Client: A phenylalanine sits in a loop of my target, Immunity protein 10 from Gammaproteobacteria, right beside a glutamate. I want to understand what a minibinder needs to suit this surface.

The target: MGTFAFEAKSVAIEQPVGEFHLVGFADSEFNTNIYLMLQRALEFDDQDVELGMDTYHVEWCGQESSGYGGISQFVLKTNCAEITFSPNTAETLDGLVRLFISFQLSPSEHLALRAALTSIFEGSGCLVVAGA

The starting binder, 91 residues long: PRRPPREYYEALRDQLEYYRERARERYPDDPEFQEFIEVLDRLIEVLDRVLEEFPEDPEEDPEEYEELLRRAQDVERQLYFRQRYARELEE

The two are predicted to dock like this:
């Protein structure tokens, strides 16, 4: 049973030049060892749909630990996130079942994070905003 | 979609060079920016190899292009988590 917790010293919320939404949580800016990266394309073509890539992508601590979809619940709180992964996704993510991420964000940064996650999880129904 | 053209990576490389030169000019004695410069050096080396191996027609060999994308995604990820240094250099 894989539960992990870390403090994100880097929370990347900015949408880069390109055609996708991106949110990243990393333990360090310079010697990143632990990270969660979430992304979603703005548009999906027919190949994306056929391959099951018409949803968000999750990457956990390496490109080899990644997949599309698979978050059962993402609870966003003021200073932390609590994430539960489906069993199939947990196997893909090196056994990760639950992830707790702590962070410190200004109110404006938190609002930006909430907006980005809303976009990433559109249609998935897994996002829960708590402590509003 | 998910297959950026060669010109995208050329622009990214130019952006990293801009940050490196700017950091050298503005923060020559700042240890954190010196670490950032070292990261930029490594990322530029990765992009140089990506560009050297970049196929003339990405659709001709999609598997090779996907391998290059994975290397380039690591460059973008590393820059992304260090974005506060890049933003400082942009003003």
């Amino acid at each position: 049973m894989g539960t992990f917790a870390f403090e994100a010293k880097s929370v990347a919320i900015e949408q880069p030049v390109g055609e996708f939404h991106l949110v990243g949580f990393a333990d360090s800016e310079f010697n990143t060892n632990i990270y969660l990266m979430l992304q979603r394309a703005l548009e999906f073509d027919d190949q994306d749909v056929e391959l099951g890539m018409d949803t968000y992508h999750v990457e956990w601590c390496g490109q080899e630990s990644s997949g599309y979809g698979g978050i059962s619940q993402f609870v966003l709180k003021t200073n932390c996130a609590e994430i539960t992964f489906s069993p199939n996704t947990a196997e893909t993510l090196d056994g990760l079942v639950r992830l707790f991420i702590s962070f410190q964000l200004s109110p404006s940064e938190h609002l930006a994070l909430r907006a980005a996650l809303t976009s990433i999880f559109e249609g998935s129904g897994c996002l829960v905003v708590a402590g509003a | 979609p998910r297959r950026p053209p060669r010109e995208y990576y050329e622009a990214l490389r130019d952006q990293l060079e801009y940050y490196r030169e700017r950091a050298r000019e503005r923060y020559p004695d700042d240890p954190e920016f010196q670490e950032f410069i070292e990261v930029l050096d490594r990322l530029i080396e990765v992009l140089d190899r990506v560009l050297e191996e970049f196929p003339e027609d990405p659709e001709e060999d999609p598997e090779e292009y996907e391998e290059l994308l994975r290397r380039a995604q690591d460059v973008e990820r590393q820059l992304y988590f260090r974005q506060r240094y890049a933003r400082e250099l942009e003003e």

Consultant: Every effect on binding I describe, like every structure, comes from a computed prediction rather than a laboratory measurement. Each trial edits the best binder so far, which I call the baseline. Residues are the binder's unless I assign them to the target.

Client: How do tryptophan in place of Glu35 and histidine in place of Arg84 affect the favourability of binding?

Consultant: It is predicted to go down. Position 35 is in helix 2 and position 84 in helix 3, but neither this variant nor the starting design can be placed reliably on the target, so contacts offer no explanation. Both edits are dropped.

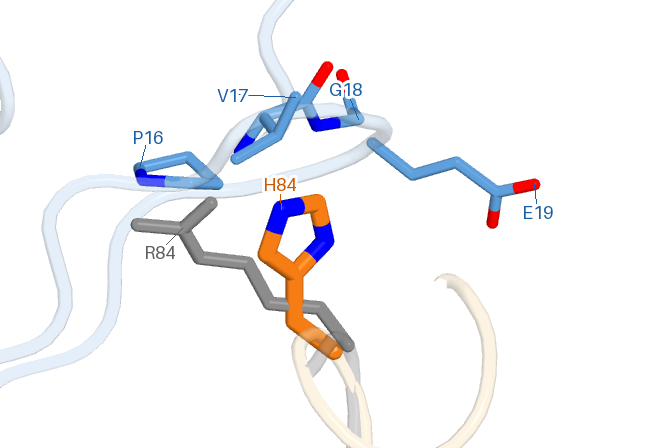
Histidine in place of Arg84 near target Pro16, Val17, Gly18 and Glu19, with the old binder laid onto the new pose, the old side chain gray, the new one orange and target residues blue. Each close-up shows one of several predicted models, with close polar atoms joined by dashes; the text follows the consensus of the predictions, so the two can differ.

Client: True or false: lysine in place of Tyr80 would favour binding.

Consultant: False; it is expected to disfavour binding. An aromatic ring on helix 3 gives way to a flexible, positively charged chain. With the placement uncertain, I cannot say what either touches. Tyr80 stays.

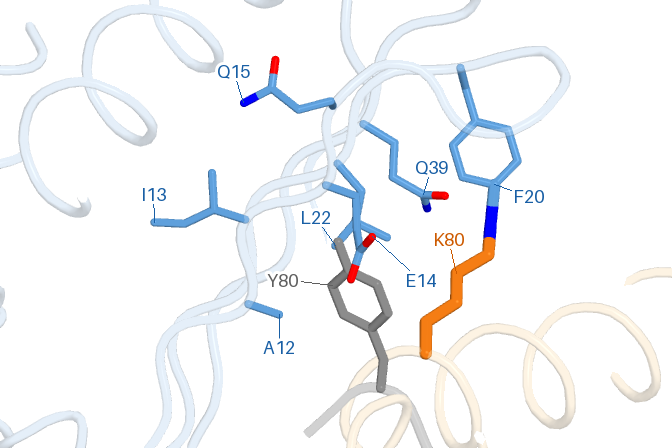
Lysine in place of Tyr80, with target residues including Ala12, Gln15 and Leu22.

Client: Is complex formation favoured or disfavoured by glutamate in place of Tyr80 with arginine in place of Gln83?

Consultant: Disfavoured, by prediction, so the baseline stands. Two neutral residues on helix 3 become charged, but there is no dependable interface to inspect and no way to divide the blame.

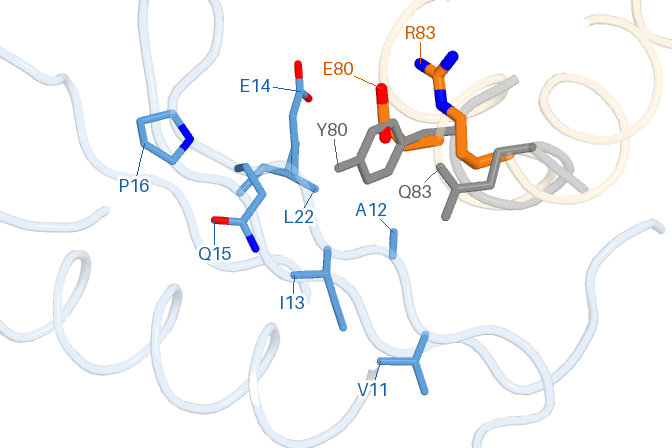
Glutamate in place of Tyr80 and arginine in place of Gln83, with target Val11 through Pro16 and Leu22.

Client: Would it bind better or worse with histidine in place of Arg87?

Consultant: Neither; predicted binding is similar. Histidine is shorter and mostly uncharged, but how this part of helix 3 meets the target is unresolved in both versions. The baseline keeps Arg87.

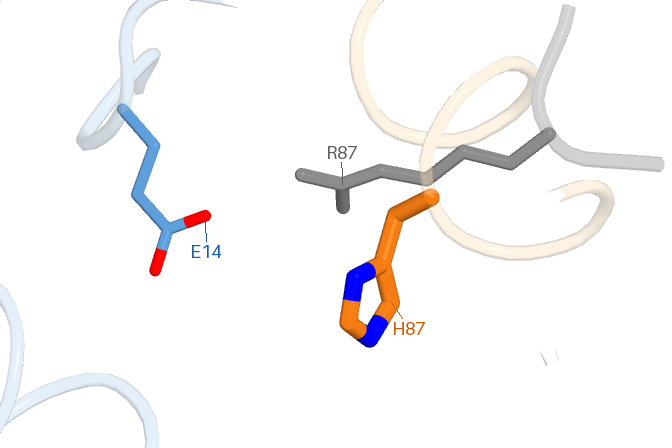
Histidine in place of Arg87, with target Glu14.

Client: Is lysine in place of Arg2, with proline in place of Arg84, predicted to be an improvement?

Consultant: No, a step backward, and neither is kept. Lysine preserves the charge in the N-terminal loop, while proline lacks the backbone hydrogen that helices use and could disturb helix 3. That is only an inference, since the edits come together and the pose is unreliable.

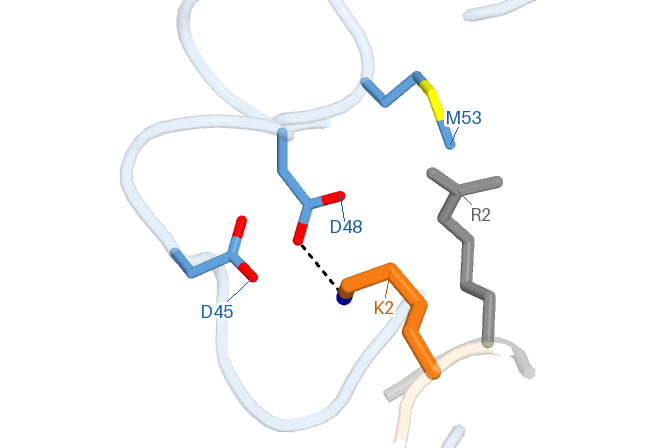
Lysine in place of Arg2, with target Asp45, Asp48 and Met53.

Client: Can a variant with methionine in place of Glu35 and glutamine in place of Arg84 out-bind the baseline?

Consultant: No, it falls short in the prediction and is set aside. Helices 2 and 3 each lose a charge, with no trustworthy contacts to interpret. Every replacement of Arg84 so far fares worse, but always alongside another edit.

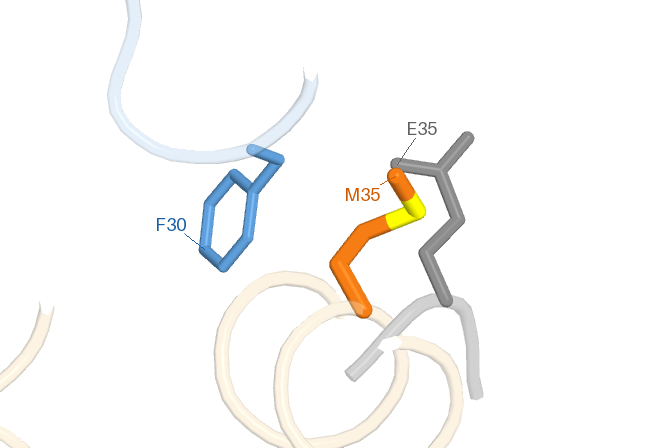
Methionine in place of Glu35, with target Phe30.

Client: What happens to the favourability of binding with alanine in place of Arg2 and asparagine in place of Gln73?

Consultant: Its computed favourability goes down. Both side chains shorten, one in the N-terminal loop and one on helix 3, and the docking is too uncertain to show why that hurts. The starting design remains the baseline.

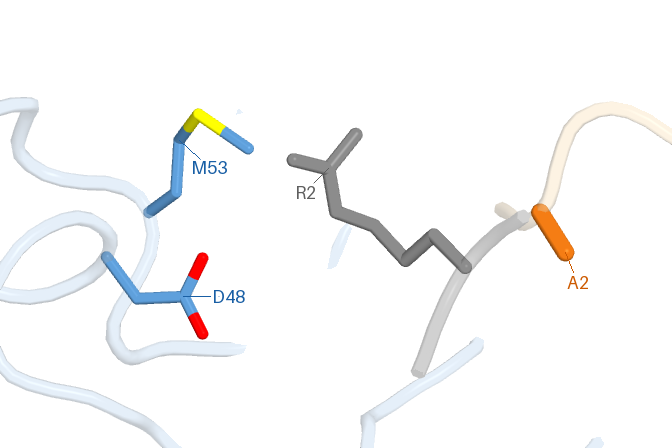
Alanine in place of Arg2, with target Asp48 and Met53.

Client: True or false: arginine in place of Pro1 would favour binding.

Consultant: True, as predicted, and this becomes the baseline. The binder now has a credible pose, in which Arg1, at the tip of the loop, only grazes target Met53. A positive charge may suit this acidic target, but so light a contact does not explain the gain.

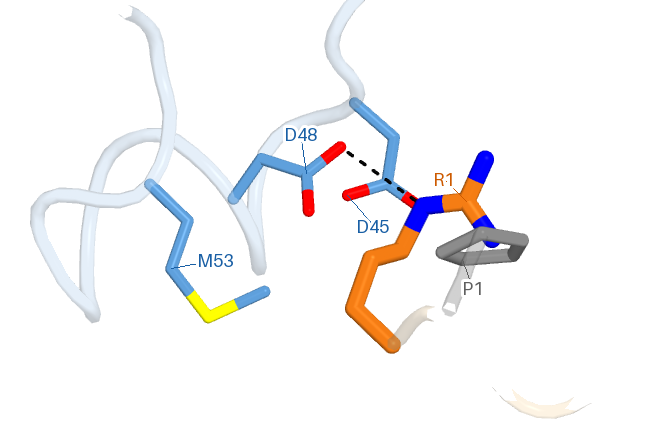
Arginine in place of Pro1, with target Asp45, Asp48 and Met53 and the old binder laid onto the new pose.

Client: Do tyrosine in place of Arg70 and methionine in place of Arg82 favour or disfavour complex formation?

Consultant: They favour it by a large predicted margin, and both are carried forward. On helix 3, Tyr70 keeps the arginine's backbone hydrogen bond and packing with target Gln63. Further along, Arg82 lies against target Glu29 and Phe30 and hydrogen-bonds to their backbone, whereas Met82 simply rests on that phenylalanine.

Elsewhere, Gln73 now leans on target Gln63, Asp74 hydrogen-bonds to it, and Gln78 bonds to the backbone of target Glu29. A flexible, nonpolar methionine suits an aromatic ring and may let the helix settle better, though neither edit is tested alone.

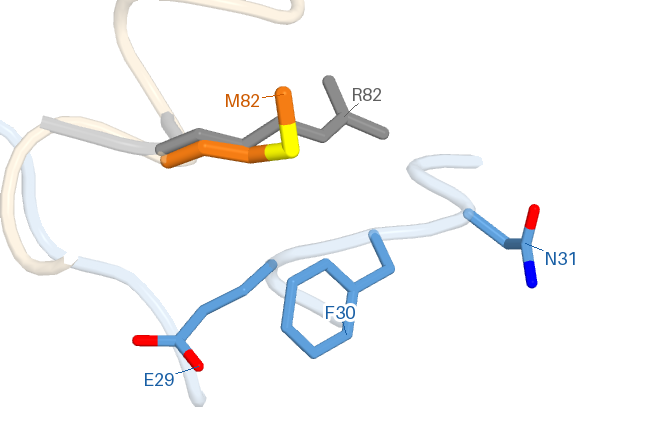
Methionine in place of Arg82, with target Glu29, Phe30 and Asn31.

Client: Would binding be better or worse with phenylalanine in place of Tyr80?

Consultant: Better, as modelled, so Phe80 joins the baseline. Tyr80 touches target Pro16 and Leu22. Without the hydroxyl, the ring nestles among target Ala12, Ile13, Leu22, Val23, Gly24 and Met37, and Tyr70 gains a hydrogen bond to target Glu64. I infer that this nonpolar patch of strands prefers a wholly nonpolar side chain, which also fits the poorer results with lysine and glutamate here.

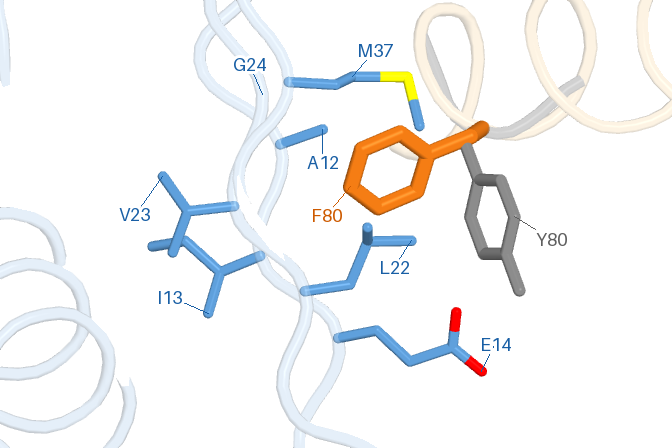
Phenylalanine in place of Tyr80, with target residues including Ala12, Ile13, Leu22, Val23 and Met37.

Client: Is tyrosine in place of Leu79 predicted to improve on the baseline?

Consultant: No, they are roughly equal, and Leu79 stays. Although it neighbours Phe80 on helix 3, neither side chain keeps in touch with the target; adjacent helical positions point in different directions. Arg84 picks up packing against target Glu29, without evident benefit.

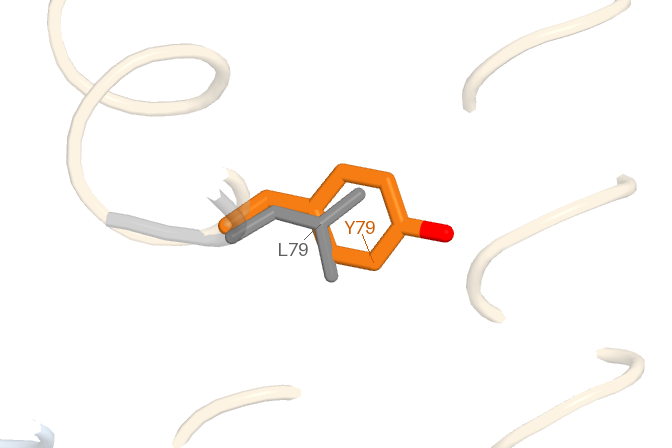
Tyrosine in place of Leu79, with no target residue close enough to draw.

Client: Can the design with arginine in place of Gln78 and leucine in place of Arg84 out-bind the baseline?

Consultant: No, the prediction is a tie, and neither edit is kept. Gln78, on helix 3, hydrogen-bonds to target Thr32 and the backbone of target Glu29, while Arg78 merely brushes them. Leu84 gives up the salt bridge to target Glu29 for a faint touch. Gln73 and Asp74 also lose hold of target Gln63, and Phe80 leaves target Gly24. Such losses would suggest a setback, so the contacts do not explain the tie.

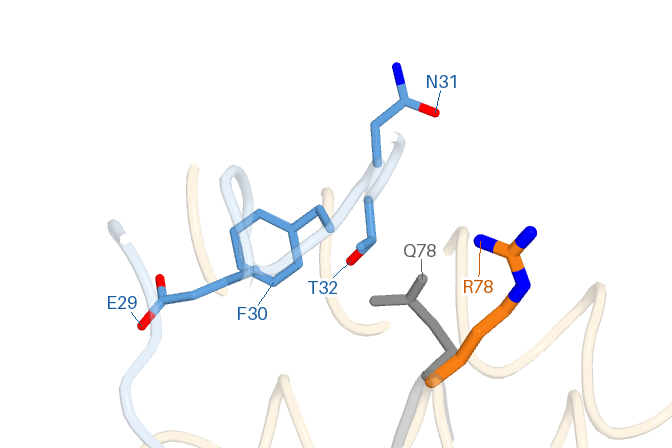
Arginine in place of Gln78, with target Glu29, Phe30, Asn31 and Thr32.

Client: How does tyrosine in place of Gln83 affect the favourability of binding?

Consultant: It is expected to go down, so Gln83 stays. Both residues reach from helix 3 to target Ala12, but only glutamine hydrogen-bonds to the backbone of target Ile13. Arg87 loses its bond to that backbone too. Probably a slim amide can pair with this strand where a bulky ring cannot.

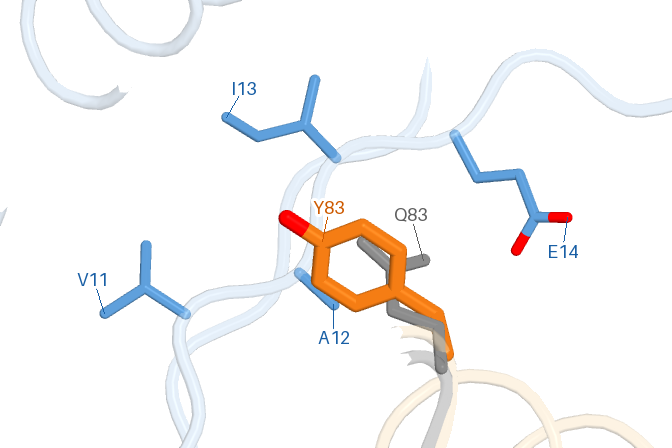
Tyrosine in place of Gln83, with target Val11, Ala12, Ile13 and Glu14.

Client: True or false: arginine in place of Gln73, with alanine in place of Val75, would favour binding.

Consultant: True, according to the prediction, and both helix 3 edits enter the baseline. Arg73 lies against target Gln63 as glutamine does, and position 75 has no lasting target contact either way. Gln83 and Arg87 gain hydrogen bonds to the backbone of target Glu14, while Phe80 exchanges target Ile13 and Gly24 for target Gln15. The helix may sit a little differently, perhaps helped by the added charge or alanine's helical preference, but the credit cannot be divided.

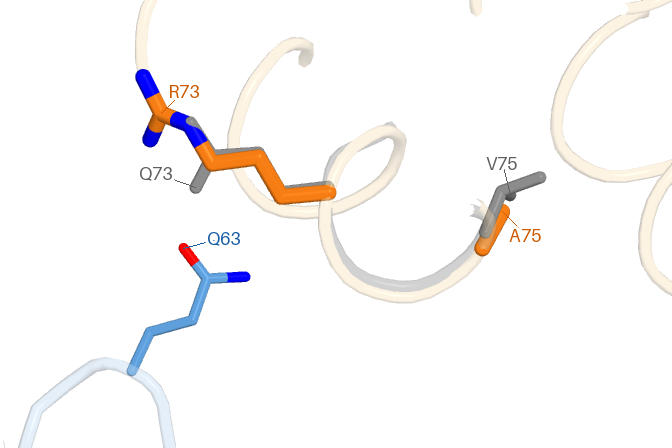
Arginine in place of Gln73 and alanine in place of Val75, with target Gln63.

Client: Is complex formation favoured or disfavoured by arginine in place of Tyr70 and phenylalanine in place of Tyr85?

Consultant: Neither; it is computed to be about the same, so both tyrosines stay. Position 70 holds target Gln63 as before. On the same helix, Phe85 still lies against target Glu29 and Phe30 but loses the hydrogen bond to that glutamate. Arg73 gains a bond to target Gln63, while Glu32 comes near the like charge of target Glu29. These effects may cancel. The tolerance of Arg70 hints that Met82 matters more in their earlier pairing, without proving it.

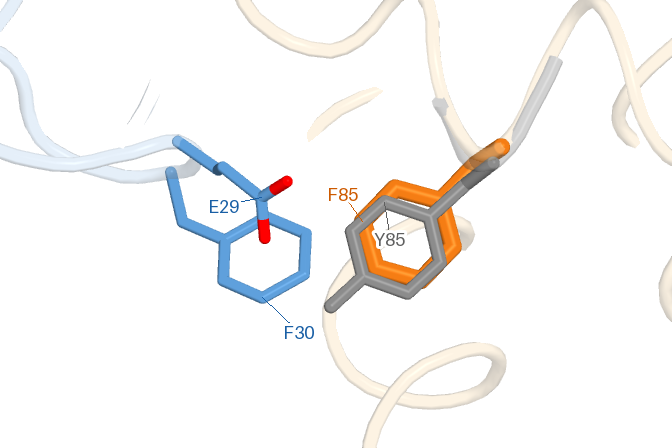
Phenylalanine in place of Tyr85, with target Glu29 and Phe30.

Client: Would it bind better or worse with aspartate in place of Glu35 and tryptophan in place of Met82?

Consultant: Far worse, by prediction, and both are discarded. Glu35 reaches target Phe30 from helix 2, whereas the shorter aspartate has no stable contact. Trp82 touches target Glu29 and Phe30 and bonds to the glutamate's backbone. Arg1 gains hydrogen bonds with target Gln63 and Tyr68, and Phe81 meets target Ala12.

However, the salt bridges from Arg2 to target Glu19 and from Arg77 to target Glu59 disappear, as does the bond from Asp74 to target Gln63. The large ring may push the binder out of register, though the aspartate could also be responsible.

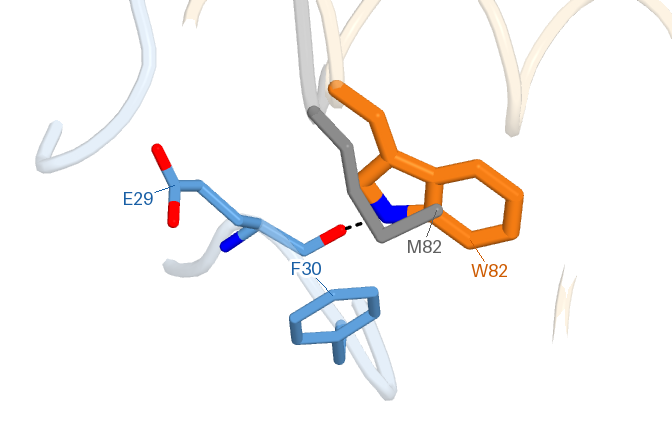
Tryptophan in place of Met82, with target Glu29 and Phe30.

Client: Is alanine in place of Leu68 a predicted improvement?

Consultant: No, it is roughly equal, and Leu68 stays. Neither residue at this helix 3 position engages the target consistently, which probably explains the indifference.

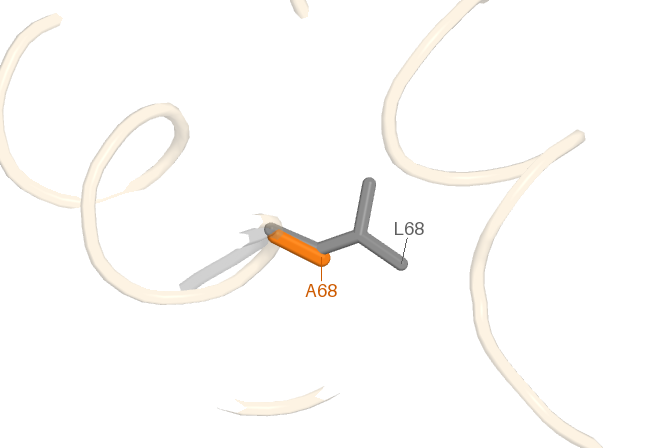
Alanine in place of Leu68, with no target residue near enough to show.

Client: Can valine in place of Ala11, with isoleucine in place of Leu16, make it out-bind the baseline?

Consultant: No, the modelled binding ties, so the baseline holds. Both positions are in helix 1, without persistent target contacts before or after. Arg2 gains a hydrogen bond to the backbone of target Glu43, to no clear advantage.

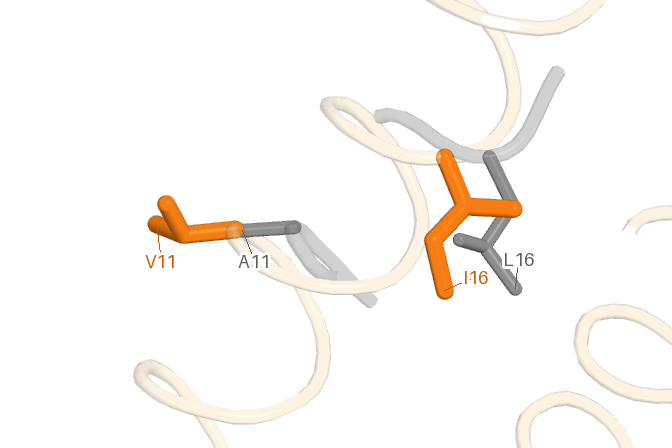
Valine in place of Ala11 and isoleucine in place of Leu16, with no target residue within drawing range.

Client: Which design is best overall?

Consultant: The one carrying Arg1, Tyr70, Arg73, Ala75, Phe80 and Met82. It is predicted to bind far better than the start, with a confidently modelled interface.

Its sequence: RRRPPREYYEALRDQLEYYRERARERYPDDPEFQEFIEVLDRLIEVLDRVLEEFPEDPEEDPEEYEELLYRARDAERQLFFMQRYARELEE

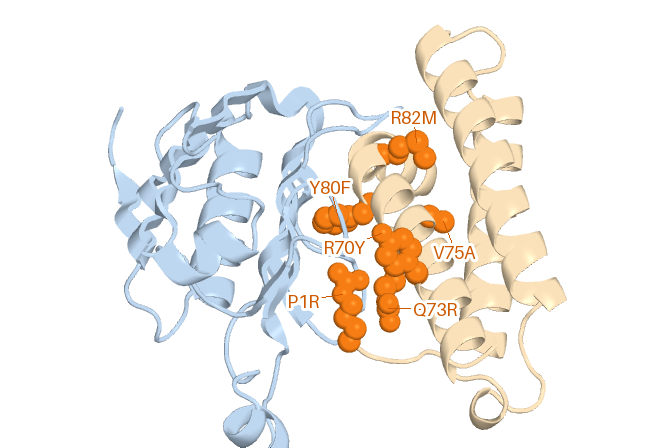
The whole final complex, with the target pale blue, the binder pale orange and side chains that differ from the start as orange spheres.

Client: So what does this target want from a binder?

Consultant: The predictions favour an interface carried by helix 3, with a nonpolar centre. Position 80 suits a ring without a hydroxyl, against target Ala12, Leu22, Val23 and Met37. Beside it, Phe81 covers target Ser10, Gly24 through Ala26, Thr32 and Tyr35. The loop phenylalanine, target Phe30, is surrounded by flexible Met82, aromatic Tyr85, and Glu35, Phe36 and Val39 from helix 2.

Around that centre, they favour polar partners. Gln83 and Arg87 hydrogen-bond to the backbone of target Ile13 and Glu14, Gln78 bonds to target Glu29 and Thr32, and Tyr70, Arg73 and Asp74 gather around target Gln63. Arg2, Arg77 and Arg84 pair with target Glu19, Glu59 and Glu29 respectively. Not every contact is essential, since Gln78 and Arg84 can be replaced together at little predicted cost, and some residues, including Arg77 and Phe81, are never varied.

The predictions argue against charge or a hydroxyl at 80, tyrosine at 83, and tryptophan at 82 combined with aspartate at 35. They show little to gain from the edits at 11, 16, 68 and 79, which lie outside the interface.